# Shaping a minibinder for a bacterial thioesterase

A proline sits in a surface loop of a bacterial YbgC/FadM family acyl-CoA thioesterase, offering its rigid, nonpolar ring to an 84-residue minibinder. Here a script edits that binder step by step, always working from the best design so far, called the baseline. Every structure and every verdict on binding below comes from computation, with no experimental measurement behind it.

Target sequence: MQIRVYYEDTDTGGIVYHSNYLNFCERARSETFFQKGLSPDMPTGGFVVKKIIANYLKPAKLGDLLDVKSSLKQIKAASFILIQSVYKDDIKLFEAEIILAYINREGHPQKIEDELKEIIVSLFDG

Starting binder: SLEEKEYKKVAKEVFGNNEKIKAFYLKMFIKYLIENLKIKPKDITDSFLMKAFSAYLKERIKKPGKKITSKELDKIVEEVAKKQ

Structure prediction before any mutation:
Amino acid sequence: MQIRVYYEDTDTGGIVYHSNYLNFCERARSETFFQKGLSPDMPTGGFVVKKIIANYLKPAKLGDLLDVKSSLKQIKAASFILIQSVYKDDIKLFEAEIILAYINREGHPQKIEDELKEIIVSLFDG
Amino acid sequence: SLEEKEYKKVAKEVFGNNEKIKAFYLKMFIKYLIENLKIKPKDITDSFLMKAFSAYLKERIKKPGKKITSKELDKIVEEVAKKQ
Repeated sequence: MQIRVYYEDTDTGGIVYHSNYLNFCERARSETFFQKGLSPDMPTGGFVVKKIIANYLKPAKLGDLLDVKSSLKQIKAASFILIQSVYKDDIKLFEAEIILAYINREGHPQKIEDELKEIIVSLFDG
Repeated sequence: SLEEKEYKKVAKEVFGNNEKIKAFYLKMFIKYLIENLKIKPKDITDSFLMKAFSAYLKERIKKPGKKITSKELDKIVEEVAKKQ
């Protein structure tokens, strides 16, 4: 997913404010769901972010055209893990490990159905 | 029927040609009816299910990307049950 850096994404020095990389990642993974007619909200529950481990490697600047890439690291019983990276051209600027927990409508962890595991694989790892 | 045509139209708008995703959502919707609303499987007729699932999908179209609460989902199913 391509994202242009605008003034609203930067601090006064024209460098992307650190939290906005997470917003770029969220937009990219949500777009993957929406393009396939899938919502994070399902009749029996949905996915929420449980944990993020972020590495800020190089700064993005005002006017940069970024590419957000998402890959599936692991599917667990009640969660899955994405690696989301932000590139300018072939240079990685940011990388995060994002743990998405599958919760029921009461807010408790629930097992990811086999059919949903197959859907997640098709969305993020092909 | 008009109900079947309406269902097919709404399902196409939400899922396109993604039959696996449609089937998964229908399975989860049936699971919600049985486990959360305690509706006996024998009482989930094809006509009721088609109407209820269509109403659920219409709500998803109205609120793209927004969470449909349990209260809202229960109300959708209840309104369809009253019209039976």

The proline is target P43, in a loop running from G37 to T44. Nearby are target R105 and E113, and a helix carrying E115, L116 and I119. The starting binder meets this surface mainly through its helix 2, with further contacts from helix 3 and its loops.

1. Q: What does M28L do in the middle of binder helix 2? A: It is predicted to boost binding, and it joins the baseline. The methionine lies against target P43, T44 and E113, whereas the leucine settles against M42 and P43, and binder F24 gives up its own contact with target M42. A shorter, less flexible side chain probably suits this nonpolar part of the loop.

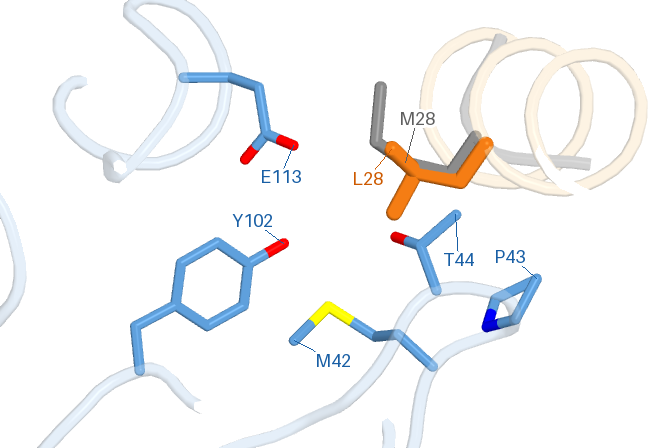
M28L is shown with the old side chain in gray, the new one in orange, and target M42, P43, T44, Y102 and E113 in blue. Here and below, any dashes link polar atoms that lie close in one sampled model; the text follows the consensus of the predictions, so the two can differ.

2. Q: How does L2K fare, near the start of helix 1? A: Predicted binding is essentially unchanged, so the baseline keeps L2. Neither residue makes lasting contact with the target, which likely explains why adding a charge here matters so little.

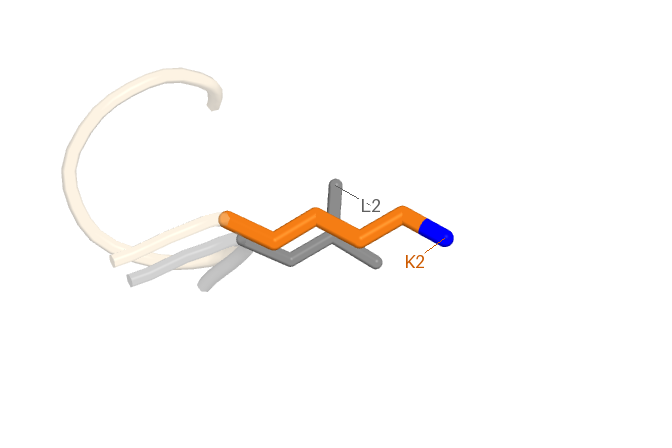
L2K is shown with no target residue near enough to draw.

3. Q: What comes of Y32W, a larger aromatic on helix 2? A: It is expected to hurt badly, and Y32 stays. Both rings rest against target P43 and R105, but their neighbors shift: binder I21 loses target K36, binder F24 loses target E113, and binder L28 picks up target T44. The bulkier ring may nudge the whole helix out of position.

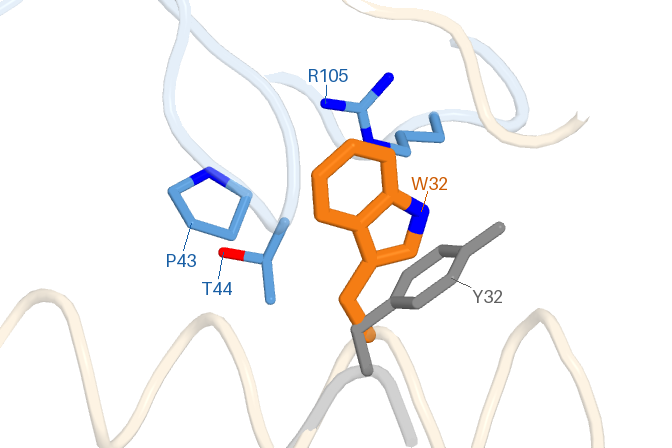
Y32W appears beside target P43, T44 and R105.

4. Q: What happens with I21M+K67E+L73S? A: The set is predicted to diminish binding sharply and is dropped. In the baseline, binder I21 sits against target K36 and L38, binder K67 lies along target D41, and binder L73, on helix 4, grazes target P43 and R105. The variant cannot be placed reliably on the target. A glutamate beside an aspartate could be repulsive, but any of these edits may contribute.

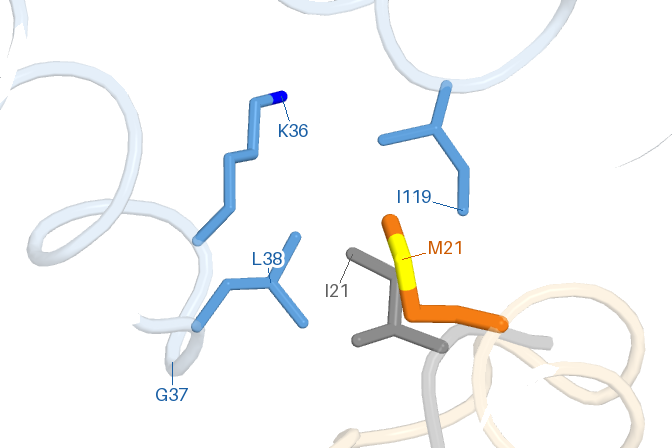
I21M is drawn with target K36, G37, L38 and I119.

5. Q: How about F15Y+N18H+R60H, in helix 1, the following loop and helix 3? A: Together they are expected to hurt a great deal, and none is kept. Position 15 loses a faint contact with target G37, while position 18 still skims target K36. H60 retains the arginine's hydrogen bond to the target D41 backbone, adds one to S39 and leans on both residues. Meanwhile, binder F24 loses target E113 and binder Y25 loses target P43, so looser packing along helix 2 may outweigh those gains.

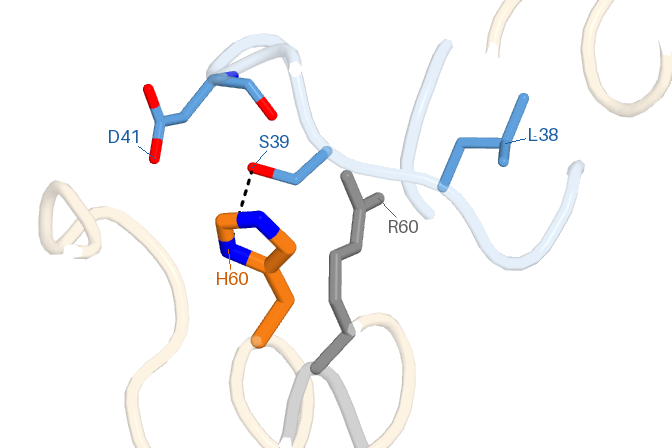
R60H is shown next to target L38, S39 and D41.

6. Q: What does an aromatic ring do at position 28, through L28F? A: Predicted binding diminishes steeply, so the leucine remains. L28 fits against target M42 and P43, but the phenylalanine variant has no dependable bound arrangement to inspect. The ring may simply be too large for the space.

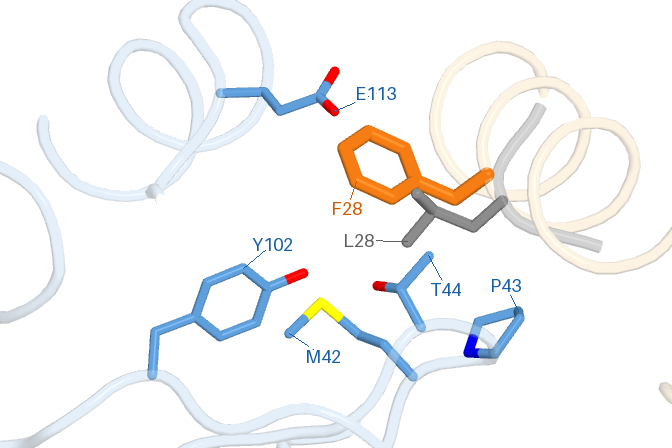
L28F appears among target M42, P43, T44, Y102 and E113.

7. Q: What is the effect of I21K, early in helix 2? A: It is expected to hurt severely and is discarded. The isoleucine nestles against target K36 and L38, and with lysine the binder's placement becomes uncertain. A positive charge is plausibly unwelcome between a leucine and another lysine.

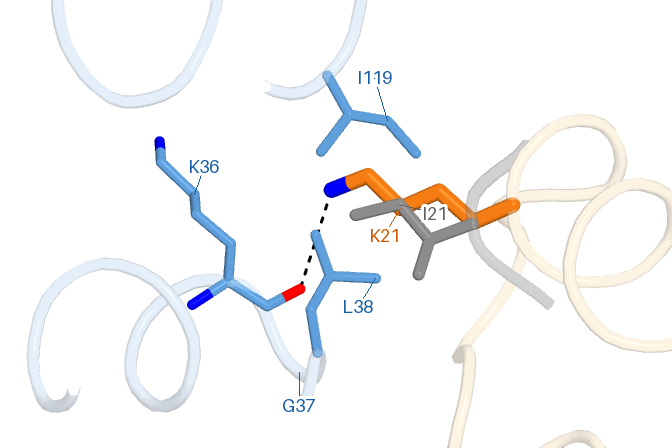
I21K is seen with target K36, G37, L38 and I119.

8. Q: How does K27L play out on the same helix? A: The edit is predicted to diminish binding, so K27 stays. The lysine forms a salt bridge with target E115, which the leucine only brushes. Losing that charge pair is the likely cost, since a nonpolar side chain has little to offer a carboxylate.

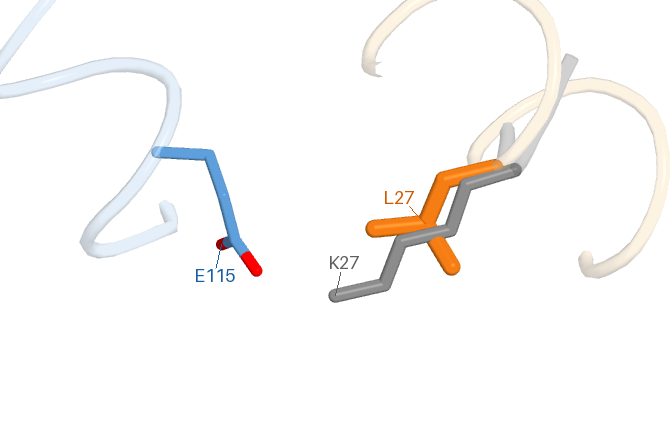
K27L is drawn opposite target E115.

9. Q: What follows from F24H+K27P, both in helix 2? A: The pair is expected to hurt greatly and is not kept. Binder F24 lies across target E113, E115, L116 and I119, and binder K27 pairs with target E115. No trustworthy complex emerges for the variant. Histidine is more polar than phenylalanine, while proline removes the charge and tends to break helices, so either edit could be responsible.

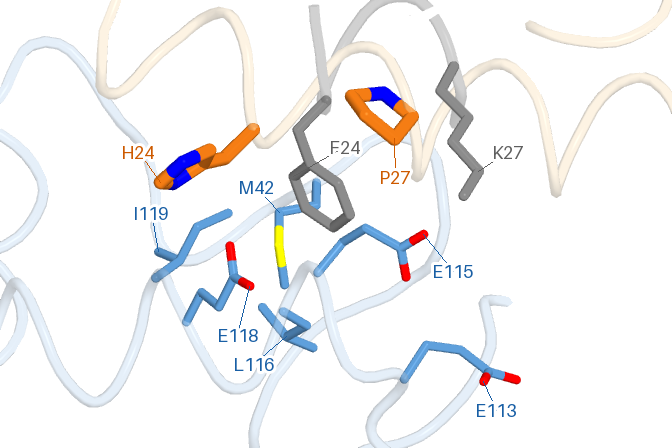
F24H+K27P is shown with target M42, E113, E115, L116, E118 and I119.

10. Q: What happens when Y25F removes a hydroxyl from helix 2? A: Predicted binding holds about level, and the baseline keeps Y25. Both rings contact target L38, M42 and P43, but only tyrosine hydrogen bonds to the target S39 backbone. That bond seems to add little overall, suggesting that nonpolar contact is this position's main job.

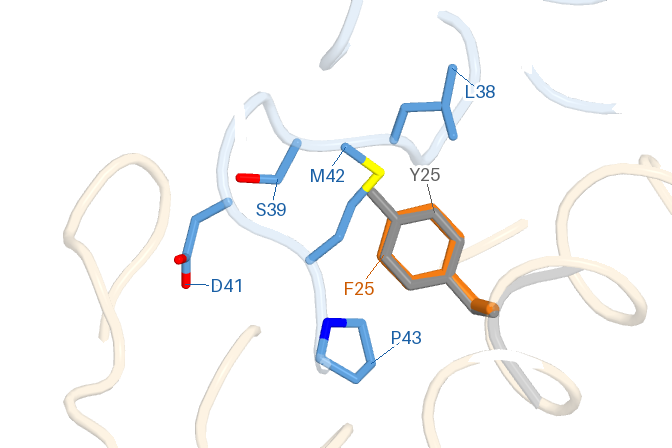
Y25F appears alongside target L38, S39, D41, M42 and P43.

11. Q: How does the design respond to L28H? A: It is expected to hurt, and L28 is retained. Histidine trades the leucine's contacts with target M42 and P43 for hydrogen bonds to T44 and E113. Other contacts appear too, including binder F24 against target M42 and a salt bridge from binder K27 to target E113. These apparently fail to repay the lost nonpolar fit, perhaps because polar groups must shed water to pair up.

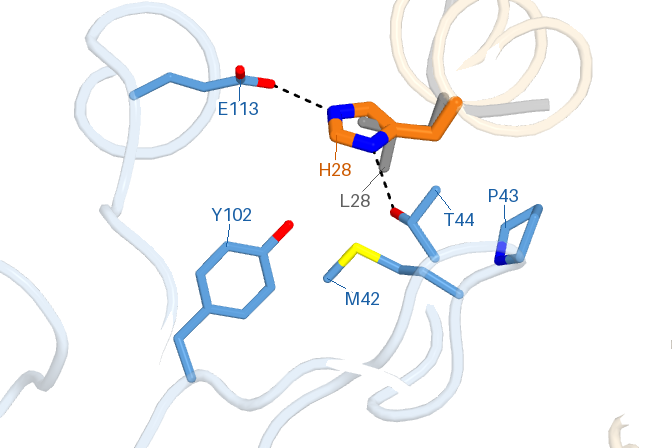
L28H is pictured with target M42, P43, T44, Y102 and E113.

12. Q: What does E13Q+V14A+Y25I bring to helices 1 and 2? A: The combination is predicted to boost binding, and all three edits enter the baseline. Position 13 has no stable target contact either way, and position 14 still just grazes target G37. I25 keeps the contacts with target L38, M42 and P43 without the S39 hydrogen bond, and binder R60 gains a bond to the target G37 backbone. A compact isoleucine may fit the loop better, though its share cannot be separated from the other edits.

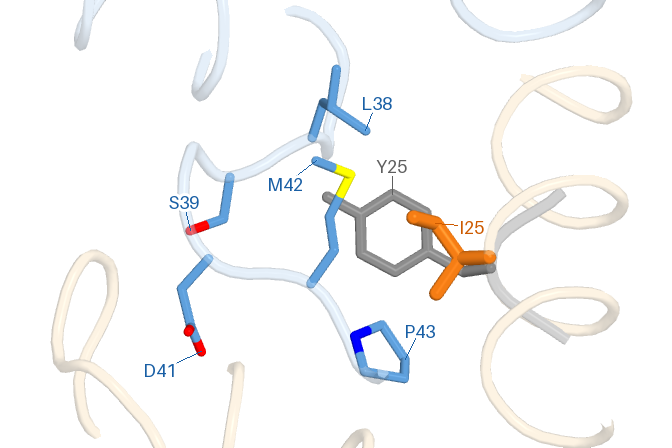
Y25I is shown against target L38, S39, D41, M42 and P43.

13. Q: Where does L28Q lead? A: It is predicted to diminish binding substantially, and the baseline stands. Like histidine, glutamine hydrogen bonds to target T44 and E113. It still touches target P43 but loses M42. Both polar replacements suggest that this position gains more from covering nonpolar surface than from making hydrogen bonds.

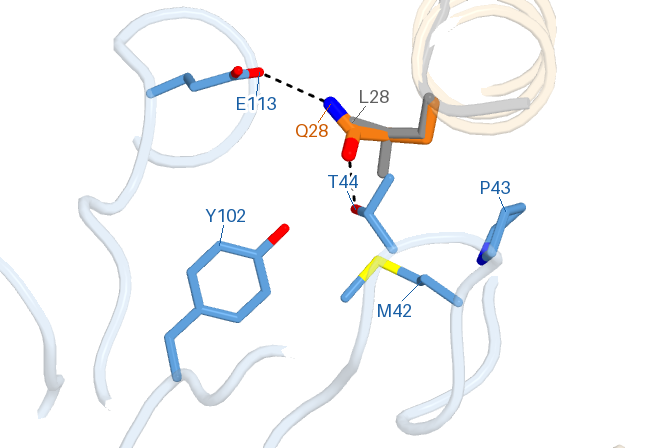
L28Q is drawn among target M42, P43, T44, Y102 and E113.

14. Q: What about K20R+F24Y+I25F, all on helix 2? A: This trio is expected to hurt heavily and is set aside. R20 preserves the salt bridge to target E118 but loses the lysine's close packing there. Y24 keeps target E115, L116 and I119 while losing E113, F25 touches the same residues as I25, and binder L28 gains target T44. Extra bulk may shift the helix, but these modest contact changes do not single out a cause.

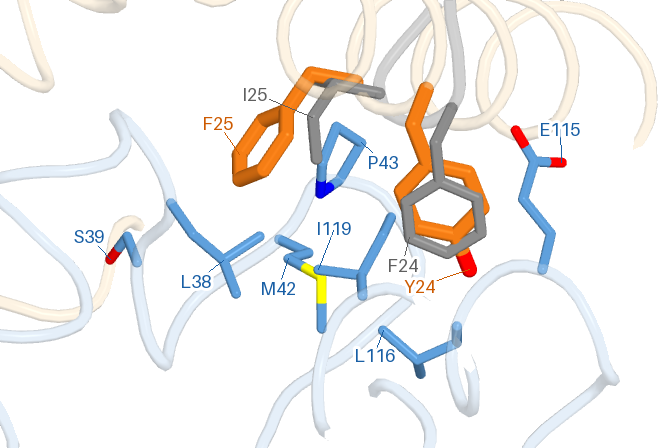
F24Y+I25F appears with target L38, S39, M42, P43, E115, L116 and I119.

15. Q: How does Y32M+R60Y fare, across helices 2 and 3? A: Binding is predicted to diminish, so neither edit carries forward. M32 keeps target P43 but no longer reaches R105. Y60 extends the arginine's backbone hydrogen bonding from target G37 to L38 and S39, while binder N18 loses its bond to the target K36 backbone. The lost contacts may matter more than the new ones.

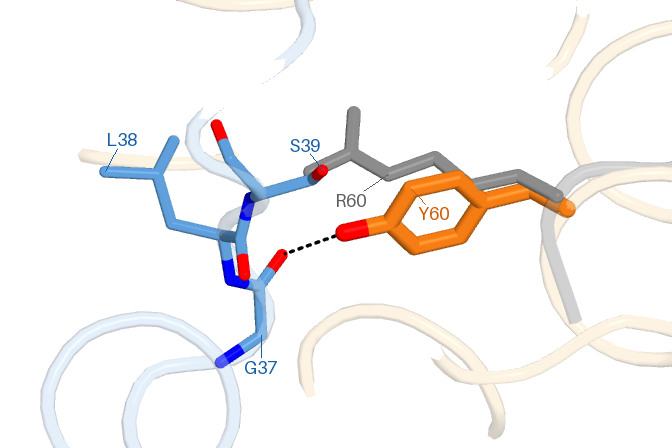
R60Y is shown near target G37, L38 and S39.

16. Q: What results from K67R+S70E, in helix 4 and the loop before it? A: The pair is expected to hurt and is dropped. R67 stays against target D41 and adds a salt bridge to it, but also brings its positive charge close to target R105. E70 presses against that same target arginine, which the serine only skims. Repulsion between the arginines is one possible cost, and crowding by the glutamate is another.

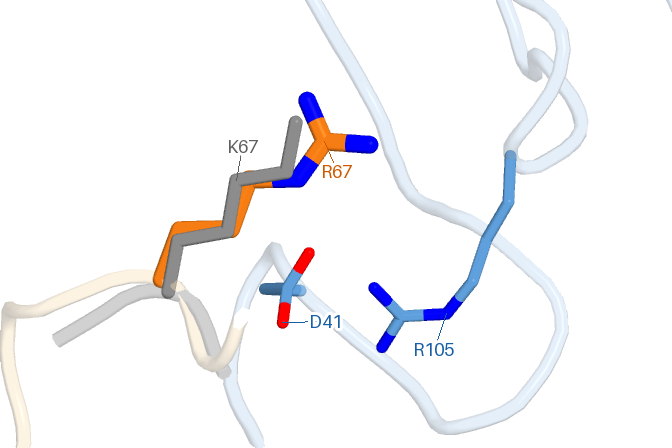
K67R is drawn with target D41 and R105.

17. Q: What does L28M+Y32R+K66S do? A: It is predicted to diminish binding drastically, leaving the baseline as it is. Beforehand, binder L28 contacts target M42 and P43, binder Y32 contacts target P43 and R105, and binder K66, in a loop, lightly touches target D41. The variant finds no convincing position on the target. It undoes step 1 and could put a positive charge beside target R105, but the effects cannot be untangled.

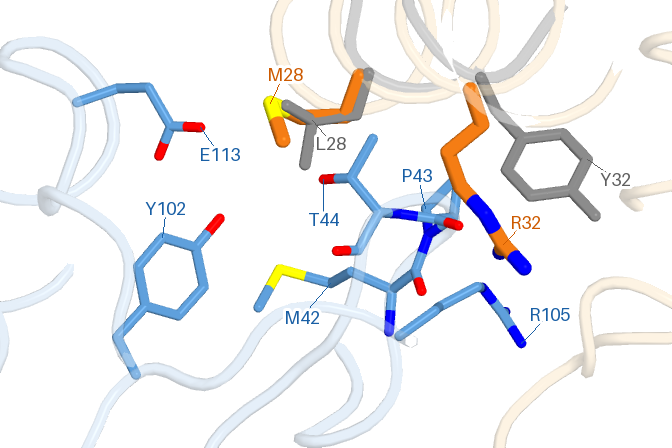
L28M+Y32R is laid onto the earlier design's pose, with target M42, P43, T44, Y102, R105 and E113.

18. Q: What comes of K22G+K67H, in helix 2 and the loop after helix 3? A: The pair is expected to help, and it becomes the baseline. Position 22 makes no persistent target contact before or after. H67 stays against target D41 and adds a hydrogen bond to it. Binder R60 also moves its backbone hydrogen bond from target G37 to D41, settling against S39 and D41. A closer fit around that aspartate may explain the gain, although neither edit is tested alone.

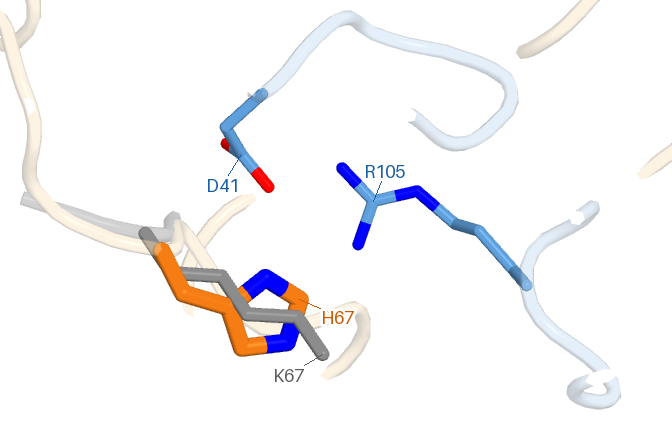
K67H appears beside target D41 and R105.

19. Q: What is the effect of S70G in helix 4? A: It is expected to hurt considerably, so S70 stays. The serine just brushes target R105, whereas glycine makes a backbone hydrogen bond to it, and binder L73 gains target P43. However, binder R60 leaves target S39 and D41 and returns to the G37 backbone. Glycine's flexibility may unsettle the helix and the nearby fit around target D41.

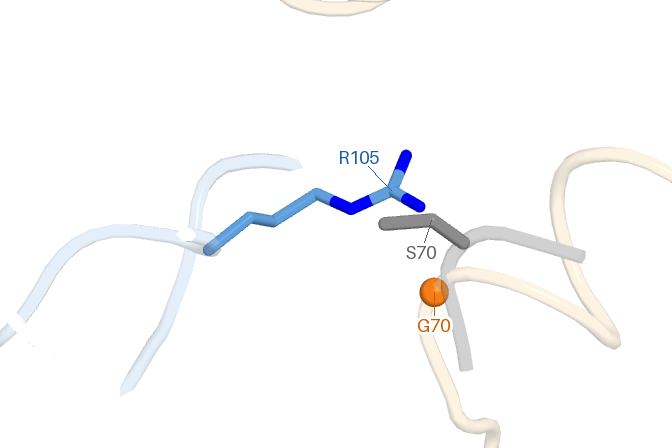
S70G is shown with target R105.

The best design overall is the baseline from step 18. It carries E13Q+V14A+K22G+Y25I+M28L+K67H, has a confidently modelled interface, and is predicted to bind far better than the start.

Final binder: SLEEKEYKKVAKQAFGNNEKIGAFILKLFIKYLIENLKIKPKDITDSFLMKAFSAYLKERIKKPGKHITSKELDKIVEEVAKKQ

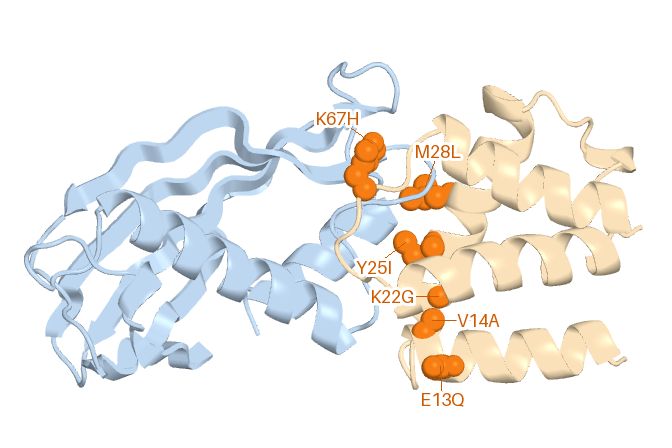
The final complex shows the target in pale blue and the binder in pale orange, with side chains that differ from the start as orange spheres.

What does this target want from a binder? The predictions favor a snug nonpolar cover over target L38, M42 and P43, supplied by binder I21, I25 and L28, with binder F29, Y32 and Y56 also gathered around the proline. Position 28 is especially selective, preferring leucine to methionine, phenylalanine, histidine and glutamine. Position 25 appears to need a hydrophobic side chain but no hydroxyl. Phenylalanine at 24 covers target L116 and I119, and tyrosine at 32 spans target P43 and R105.

Around that core, the predictions favor well-matched polar partners: binder K27 for the salt bridge to target E115, and binder R60 and H67 at target D41, though the evidence for those two comes from combined edits. They argue against lysine at 21, an aromatic or polar residue at 28, tryptophan at 32 and glycine at 70, and against adding hydrogen bonds at the expense of the nonpolar fit around the target's proline.